# Shaping a minibinder for an SRPBCC family protein

The target is an SRPBCC family protein from Micrococcales, or possibly one domain of it.

Target sequence: MRTRVQQSIHIDATPGRVYAYCLDPEQLFAGDPKHVVESSTSPDGVGTTARLSRSAGVMEEDDRLEYVEVVPDERIDIAMQPTMSFSRWEHPRHETALYTLSHVFEPEHGGTRMTLTVMVHDPPLYERLIDRFEGRGPDRLVHERLQRIKEAVESGTATA

The starting design is a 64-residue minibinder: SYTLDDFSDDDIREFAEVGNHLFGEEMKAAGEITADKVDDFTEDEIRTAAQITLDFVLFHFFGL

The site spans a helical stretch of the target around Leu129 and Arg132, strands carrying Glu61 and Met84, and loops bearing Trp89 and Phe133. The binder meets it mainly with two helices. All structures and outcomes here are computed, not measured. Each mutant is made from the current lead, the best design so far, and changes always refer to the binder.

## 1. D11S and L64E

Asp11, in helix 1, forms a salt bridge with the target's Arg132, while terminal Leu64 grazes its Arg54 and Ala56. How does this mutant fare against the starting design?

It is predicted to fare better and becomes the current lead. Ser11 only brushes Arg132, and Glu64 remains peripheral. The binder's Phe61 now reaches the target's Tyr126, but the contacts offer no clear explanation.

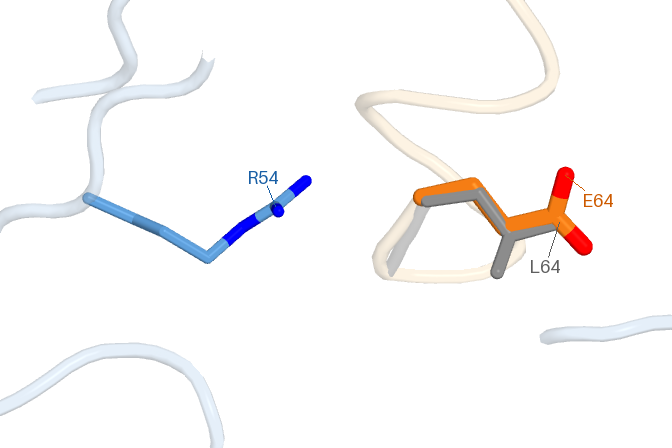
L64E beside the target's Arg54, with the old side chain gray, the new one orange and target residues blue. The close-ups each come from a single predicted structure, whose polar contacts are dashed; the text counts only contacts that most of the models share.

## 2. F7I, L22R and F62L

Loop residue Phe7 rests on the target's Arg132 and Phe133, Leu22 on its Tyr126, and Phe62 on its Phe133, Arg136 and Gly137. Is the mutant weaker or stronger?

Weaker, by prediction. Ile7 loses steady contact, and Leu62 lets go of Arg136. Arg22 pairs with the target's Glu95 but sits near its like-charged Arg93. Lost aromatic packing or repulsion could be responsible.

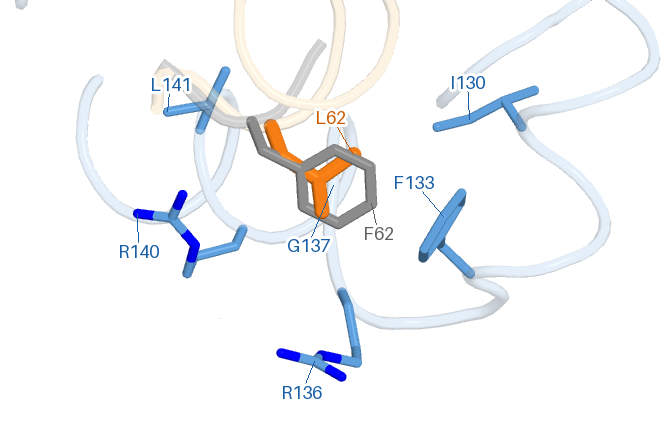
F62L with the target's Phe133, Arg136, Gly137 and Arg140.

## 3. E14Q and F61Y

Glu14, in helix 1, touches the target's Leu129 and forms a salt bridge with its Arg132. Phe61, in helix 2, lies against the target's Tyr126, Glu127, Ile130 and Pro138. Where does this mutant stand?

Its predicted binding is about level, so the lead stays. Gln14 hydrogen-bonds to Arg132, and the binder's Asp10 picks up the salt bridge, perhaps compensating. Tyr61 trades Pro138 for a hydrogen bond to the target's Tyr99.

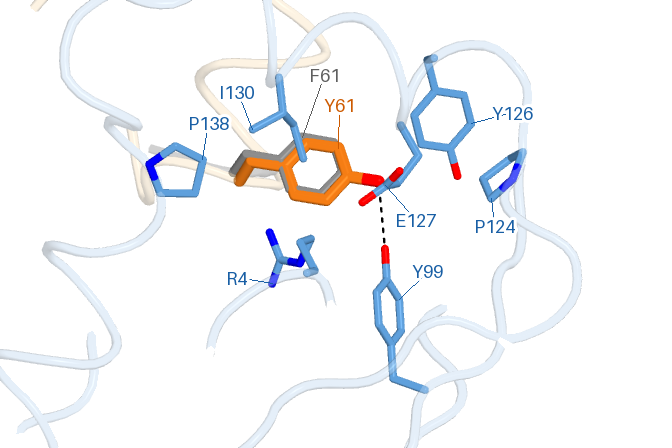
F61Y among the target's Tyr99, Tyr126, Glu127, Ile130 and Pro138.

## 4. F59A

The binder's Phe59, in helix 2, covers target residues Arg54 to Ala56 and Met59 to Glu61, with a backbone hydrogen bond to Arg54. Is alanine deleterious here?

No, it is predicted to be roughly neutral, and the lead is unchanged. Ala59 touches only the target's Met59. Apparently, a broad contact need not be an important one.

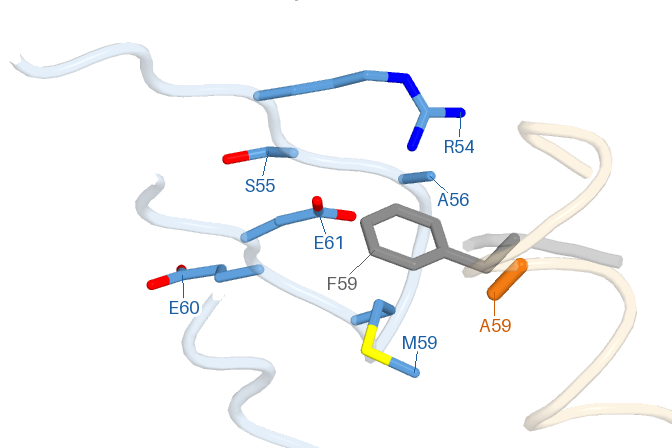
F59A against the target's Arg54 to Ala56 and Met59 to Glu61.

## 5. E14W

Tryptophan replaces Glu14, the salt-bridge partner of the target's Arg132. What happens to recognition?

Predicted recognition suffers badly. Trp14 lies against the target's Arg128, Leu129 and Arg132, but the salt bridge is gone, and the binder's Val18 and His21 lose contacts with the target helix. The bulky ring probably disturbs how helix 1 sits.

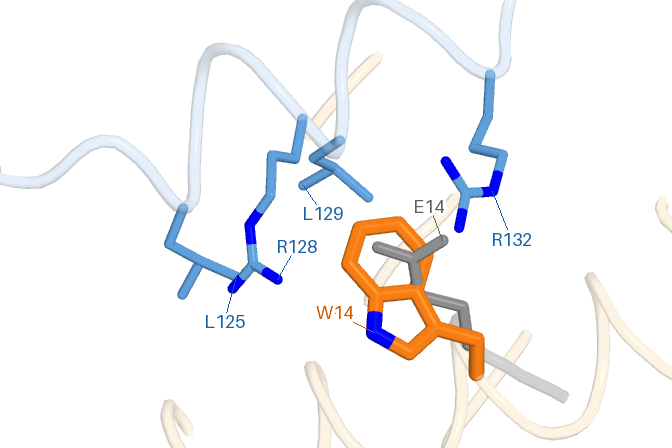
E14W near the target's Leu125, Arg128, Leu129 and Arg132.

## 6. H60R

His60, in helix 2, hydrogen-bonds to the target's Glu61 and touches its Pro82 and Met84. How does arginine fare?

It fares better in the prediction, giving a new lead. Arg60 keeps that packing, forms a salt bridge with Glu61 and hydrogen-bonds to the target's Tyr99. A long, positive side chain seems well matched to this acidic spot.

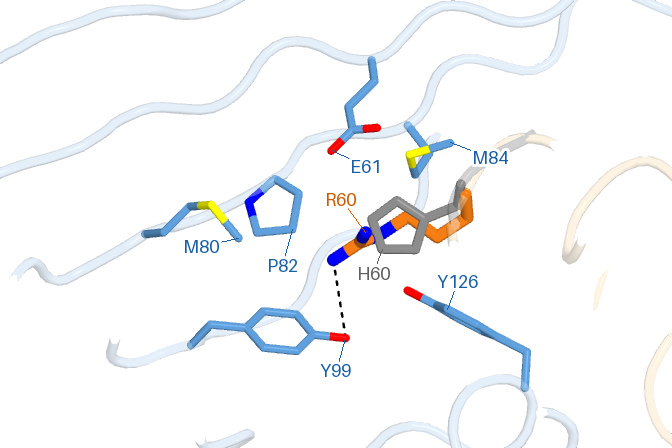
H60R with the target's Glu61, Pro82, Met84 and Tyr99.

## 7. F7L, L58M and F59W

Phe7 and Leu58 both touch the target's Phe133, Phe7 also meets its Arg132, and Phe59 covers its strands. Weaker or stronger?

Modelled binding is weaker. Leu7 loses Arg132, Met58 has no lasting contact, and Trp59 gives up the target's Ala56 and Met84. The binder's Leu54 and Val57 also leave Phe133, so looser packing around that ring is a plausible cause.

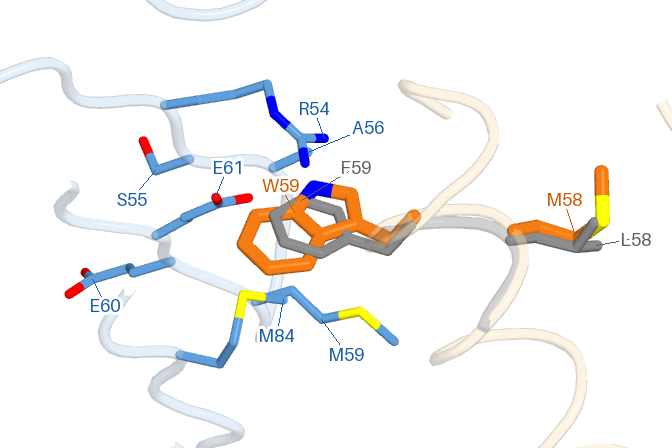
F59W and L58M near the target's Arg54, Met59, Glu61 and Met84.

## 8. E14K, L58V and F59L

Glu14 pairs with the target's Arg132, Leu58 touches its Phe133, and Phe59 spans its strands. Where does this combination stand?

Far behind the current lead in predicted binding. Val58 keeps Phe133, and Leu59 covers less surface. Lys14 puts a positive charge beside Arg132, making it the likeliest culprit, though it is not tested alone.

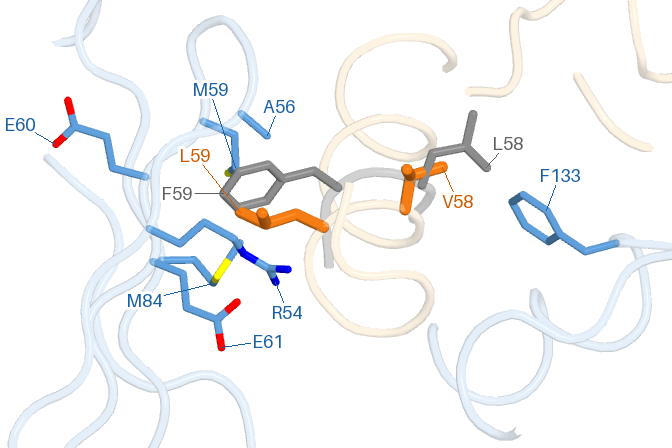
F59L and L58V with the target's Arg54, Met59, Met84 and Phe133.

## 9. H21K

His21, in helix 1, leans on the target's Leu125. Is lysine deleterious?

No, the computed effect is about neutral, and the lead holds. Lys21 also touches Leu125, presumably because its hydrocarbon stem can stand in for the ring.

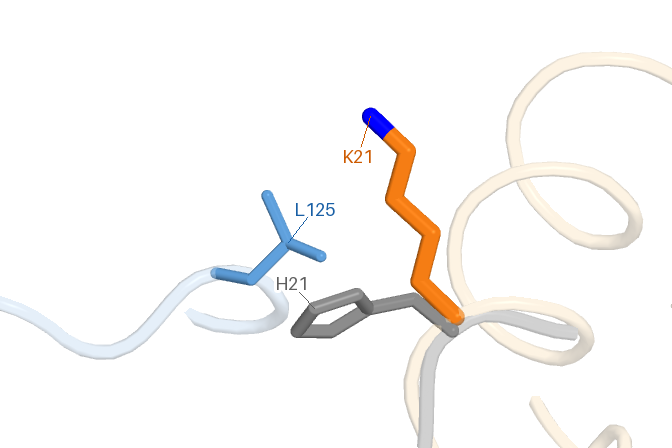
H21K beside the target's Leu125.

## 10. D55N, V57I and F62L

In helix 2, Asp55 skims the target's Met59, Val57 touches its Leu129 and Phe133, and Phe62 meets its Phe133 and Gly137. How is recognition affected?

It is predicted to suffer greatly. Yet Asn55 and Leu62 keep the old contacts, and Ile57 adds the target's Tyr126. The binder's Leu58 slips off Phe133, but little else accounts for so large a drop.

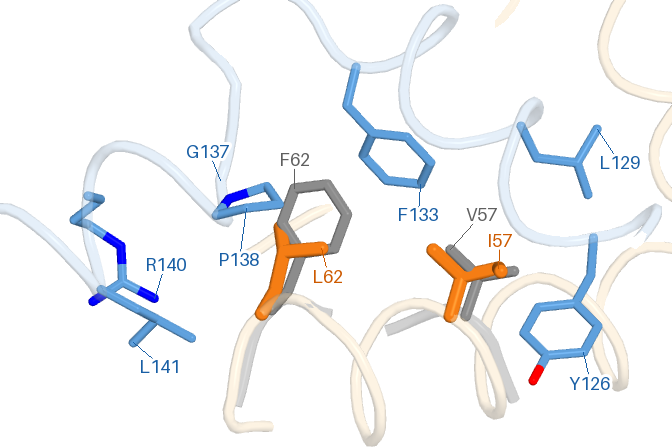
F62L and V57I near the target's Tyr126, Leu129, Phe133 and Gly137.

## 11. F15M

Phe15, in helix 1, sits against the target's Leu129, Arg132 and Phe133. How does methionine fare?

Far worse, according to the prediction. Met15 retains only Leu129, and the binder's Leu58 loses Phe133 too. A flexible chain probably cannot fill this space as a flat ring does.

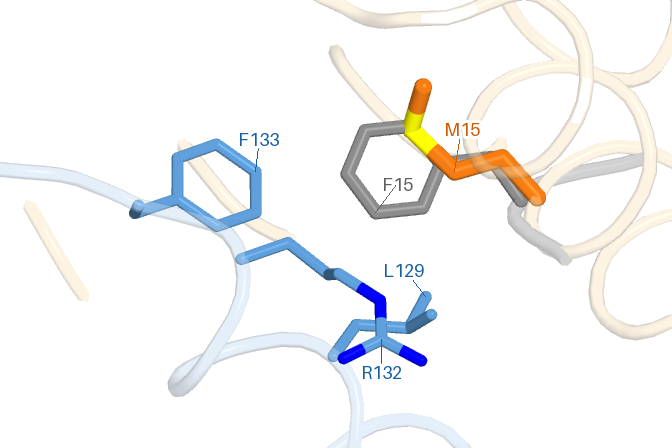
F15M against the target's Leu129, Arg132 and Phe133.

## 12. E14D, F23W and V57M

Glu14 pairs with the target's Arg132. Phe23, also in helix 1, nestles against its Phe86, Trp89 and Arg93, while Val57 meets its Leu129 and Phe133. Weaker or stronger?

Predicted binding is stronger, and all three changes enter the lead. Asp14 preserves the salt bridge, Trp23 adds a hydrogen bond to the target's Glu95, and Met57 extends to its Tyr126 and Ile130. The added bond and fuller packing may both help, but their shares cannot be separated.

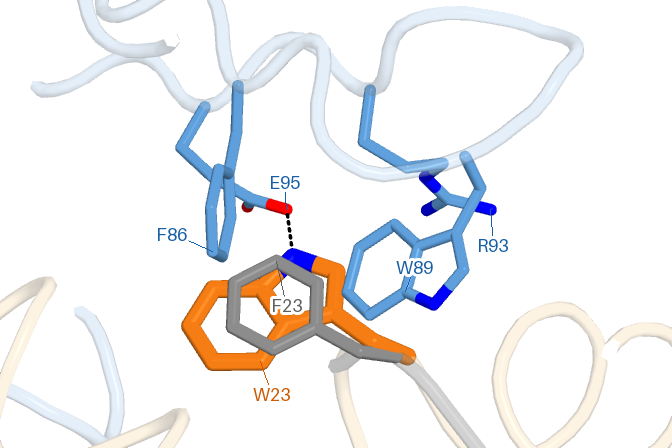
F23W among the target's Phe86, Trp89, Arg93 and Glu95.

## 13. F61W

The binder's Phe61 fits among the target's Tyr126, Glu127, Ile130 and Pro138. Where does tryptophan stand?

Well behind, with a large predicted loss. Trp61 reaches the target's Arg4 and Tyr99 but leaves Tyr126. Since tyrosine was tolerated alongside E14Q, the space seems suited to a single ring.

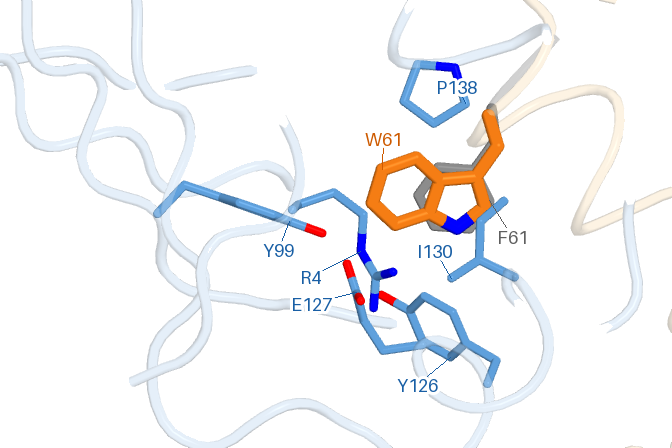
F61W with the target's Arg4, Tyr99, Tyr126, Ile130 and Pro138.

## 14. I52A

Ile52, in helix 2, contacts the target's Phe86, Arg88 and Trp89. Is trimming it deleterious?

No, predicted binding is much the same, and the lead keeps isoleucine. Ala52 loses Arg88 but still touches both aromatic rings, which may be enough.

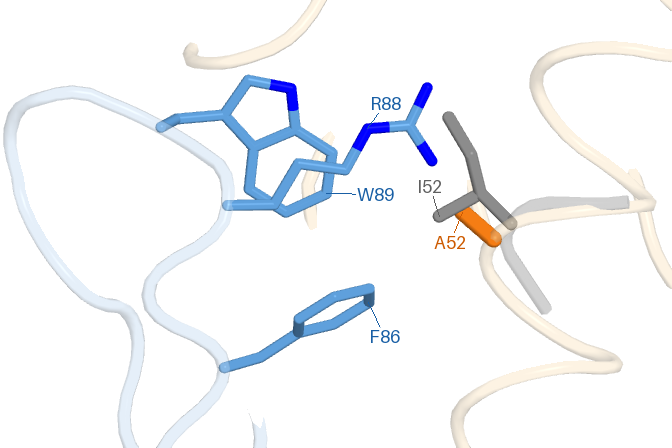
I52A beside the target's Phe86, Arg88 and Trp89.

## 15. F7L, F15Q and M57R

Phe7, Phe15 and Met57 surround the target's Phe133 and between them touch its Tyr126, Leu129, Ile130 and Arg132. What do these changes do to recognition?

Predicted recognition drops sharply. The binder cannot be placed reliably, so its new contacts are unknown. Putting polar and charged groups into a hydrophobic cluster is a likely reason.

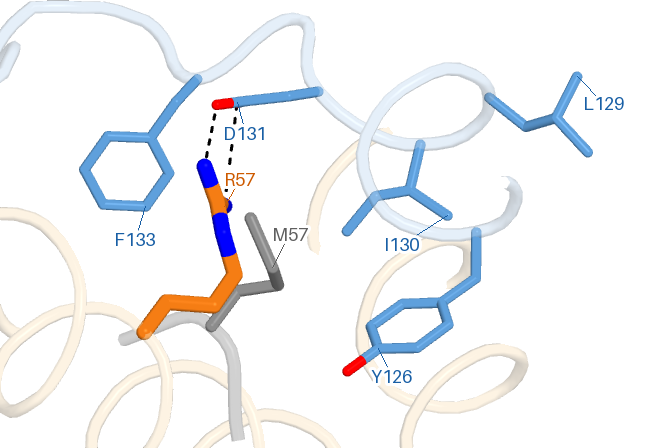
M57R near the target's Tyr126, Leu129, Ile130 and Phe133.

## 16. W23F and M57I

Trp23 hydrogen-bonds to the target's Glu95 beside its Phe86, Trp89 and Arg93, and Met57 spans its Tyr126, Leu129, Ile130 and Phe133. How does this mutant fare?

It is predicted to fare far worse. Phe23 loses Glu95 and exchanges Arg93 for the target's His91, while Ile57 misses Tyr126 and Ile130. This suggests that at least one of the larger side chains matters.

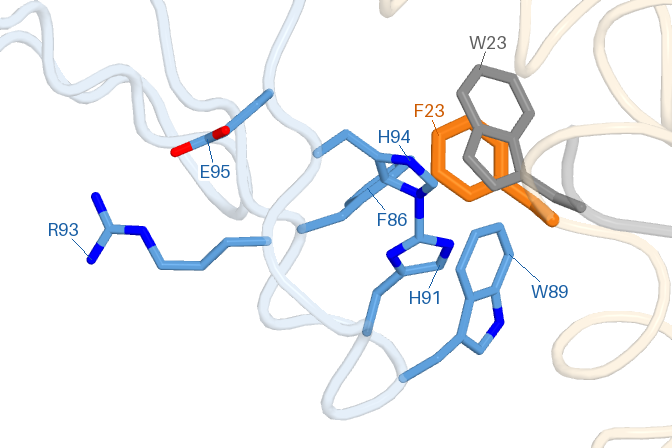
W23F with the target's Phe86, Trp89, His91, Arg93 and Glu95.

## What this target wants

The best design is mutant 12, carrying D11S, E14D, F23W, V57M, H60R and L64E. It has a confidently modelled interface and is predicted to bind far better than the start.

Final sequence: SYTLDDFSDDSIRDFAEVGNHLWGEEMKAAGEITADKVDDFTEDEIRTAAQITLDFMLFRFFGE

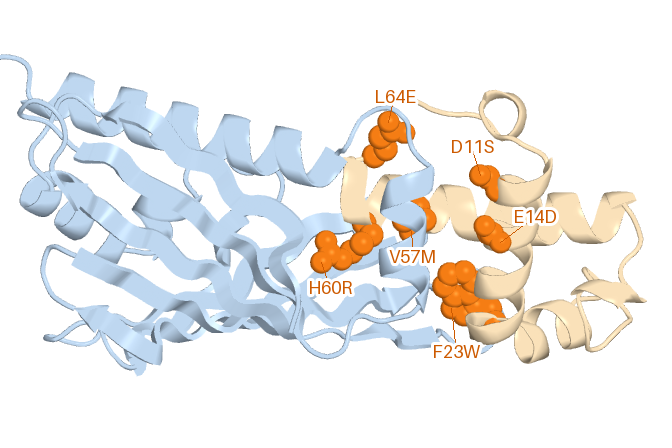
The final complex, with the target pale blue, the binder pale orange and side chains that differ from the start as orange spheres.

The predictions favor hydrophobic packing around the target's Leu129 and Phe133. The binder's Phe15 has the clearest support, while Phe7, Met57 and Phe62 are supported only by combined changes. Binder position 61 appears to need a single aromatic ring, and tryptophan at 23 seems to suit the target's aromatic patch beside Glu95.

They also favor complementary charge: Arg60 opposite the target's Glu61, and an acidic or modest polar side chain at 14 facing its Arg132. Binder positions 21 and 52 look forgiving, and 59 accepts alanine.

The predictions argue against tryptophan at 14 or 61 and methionine at 15. Less certainly, they warn against lysine at 14, isoleucine at 57, leucine at 62 and polar groups in the hydrophobic cluster.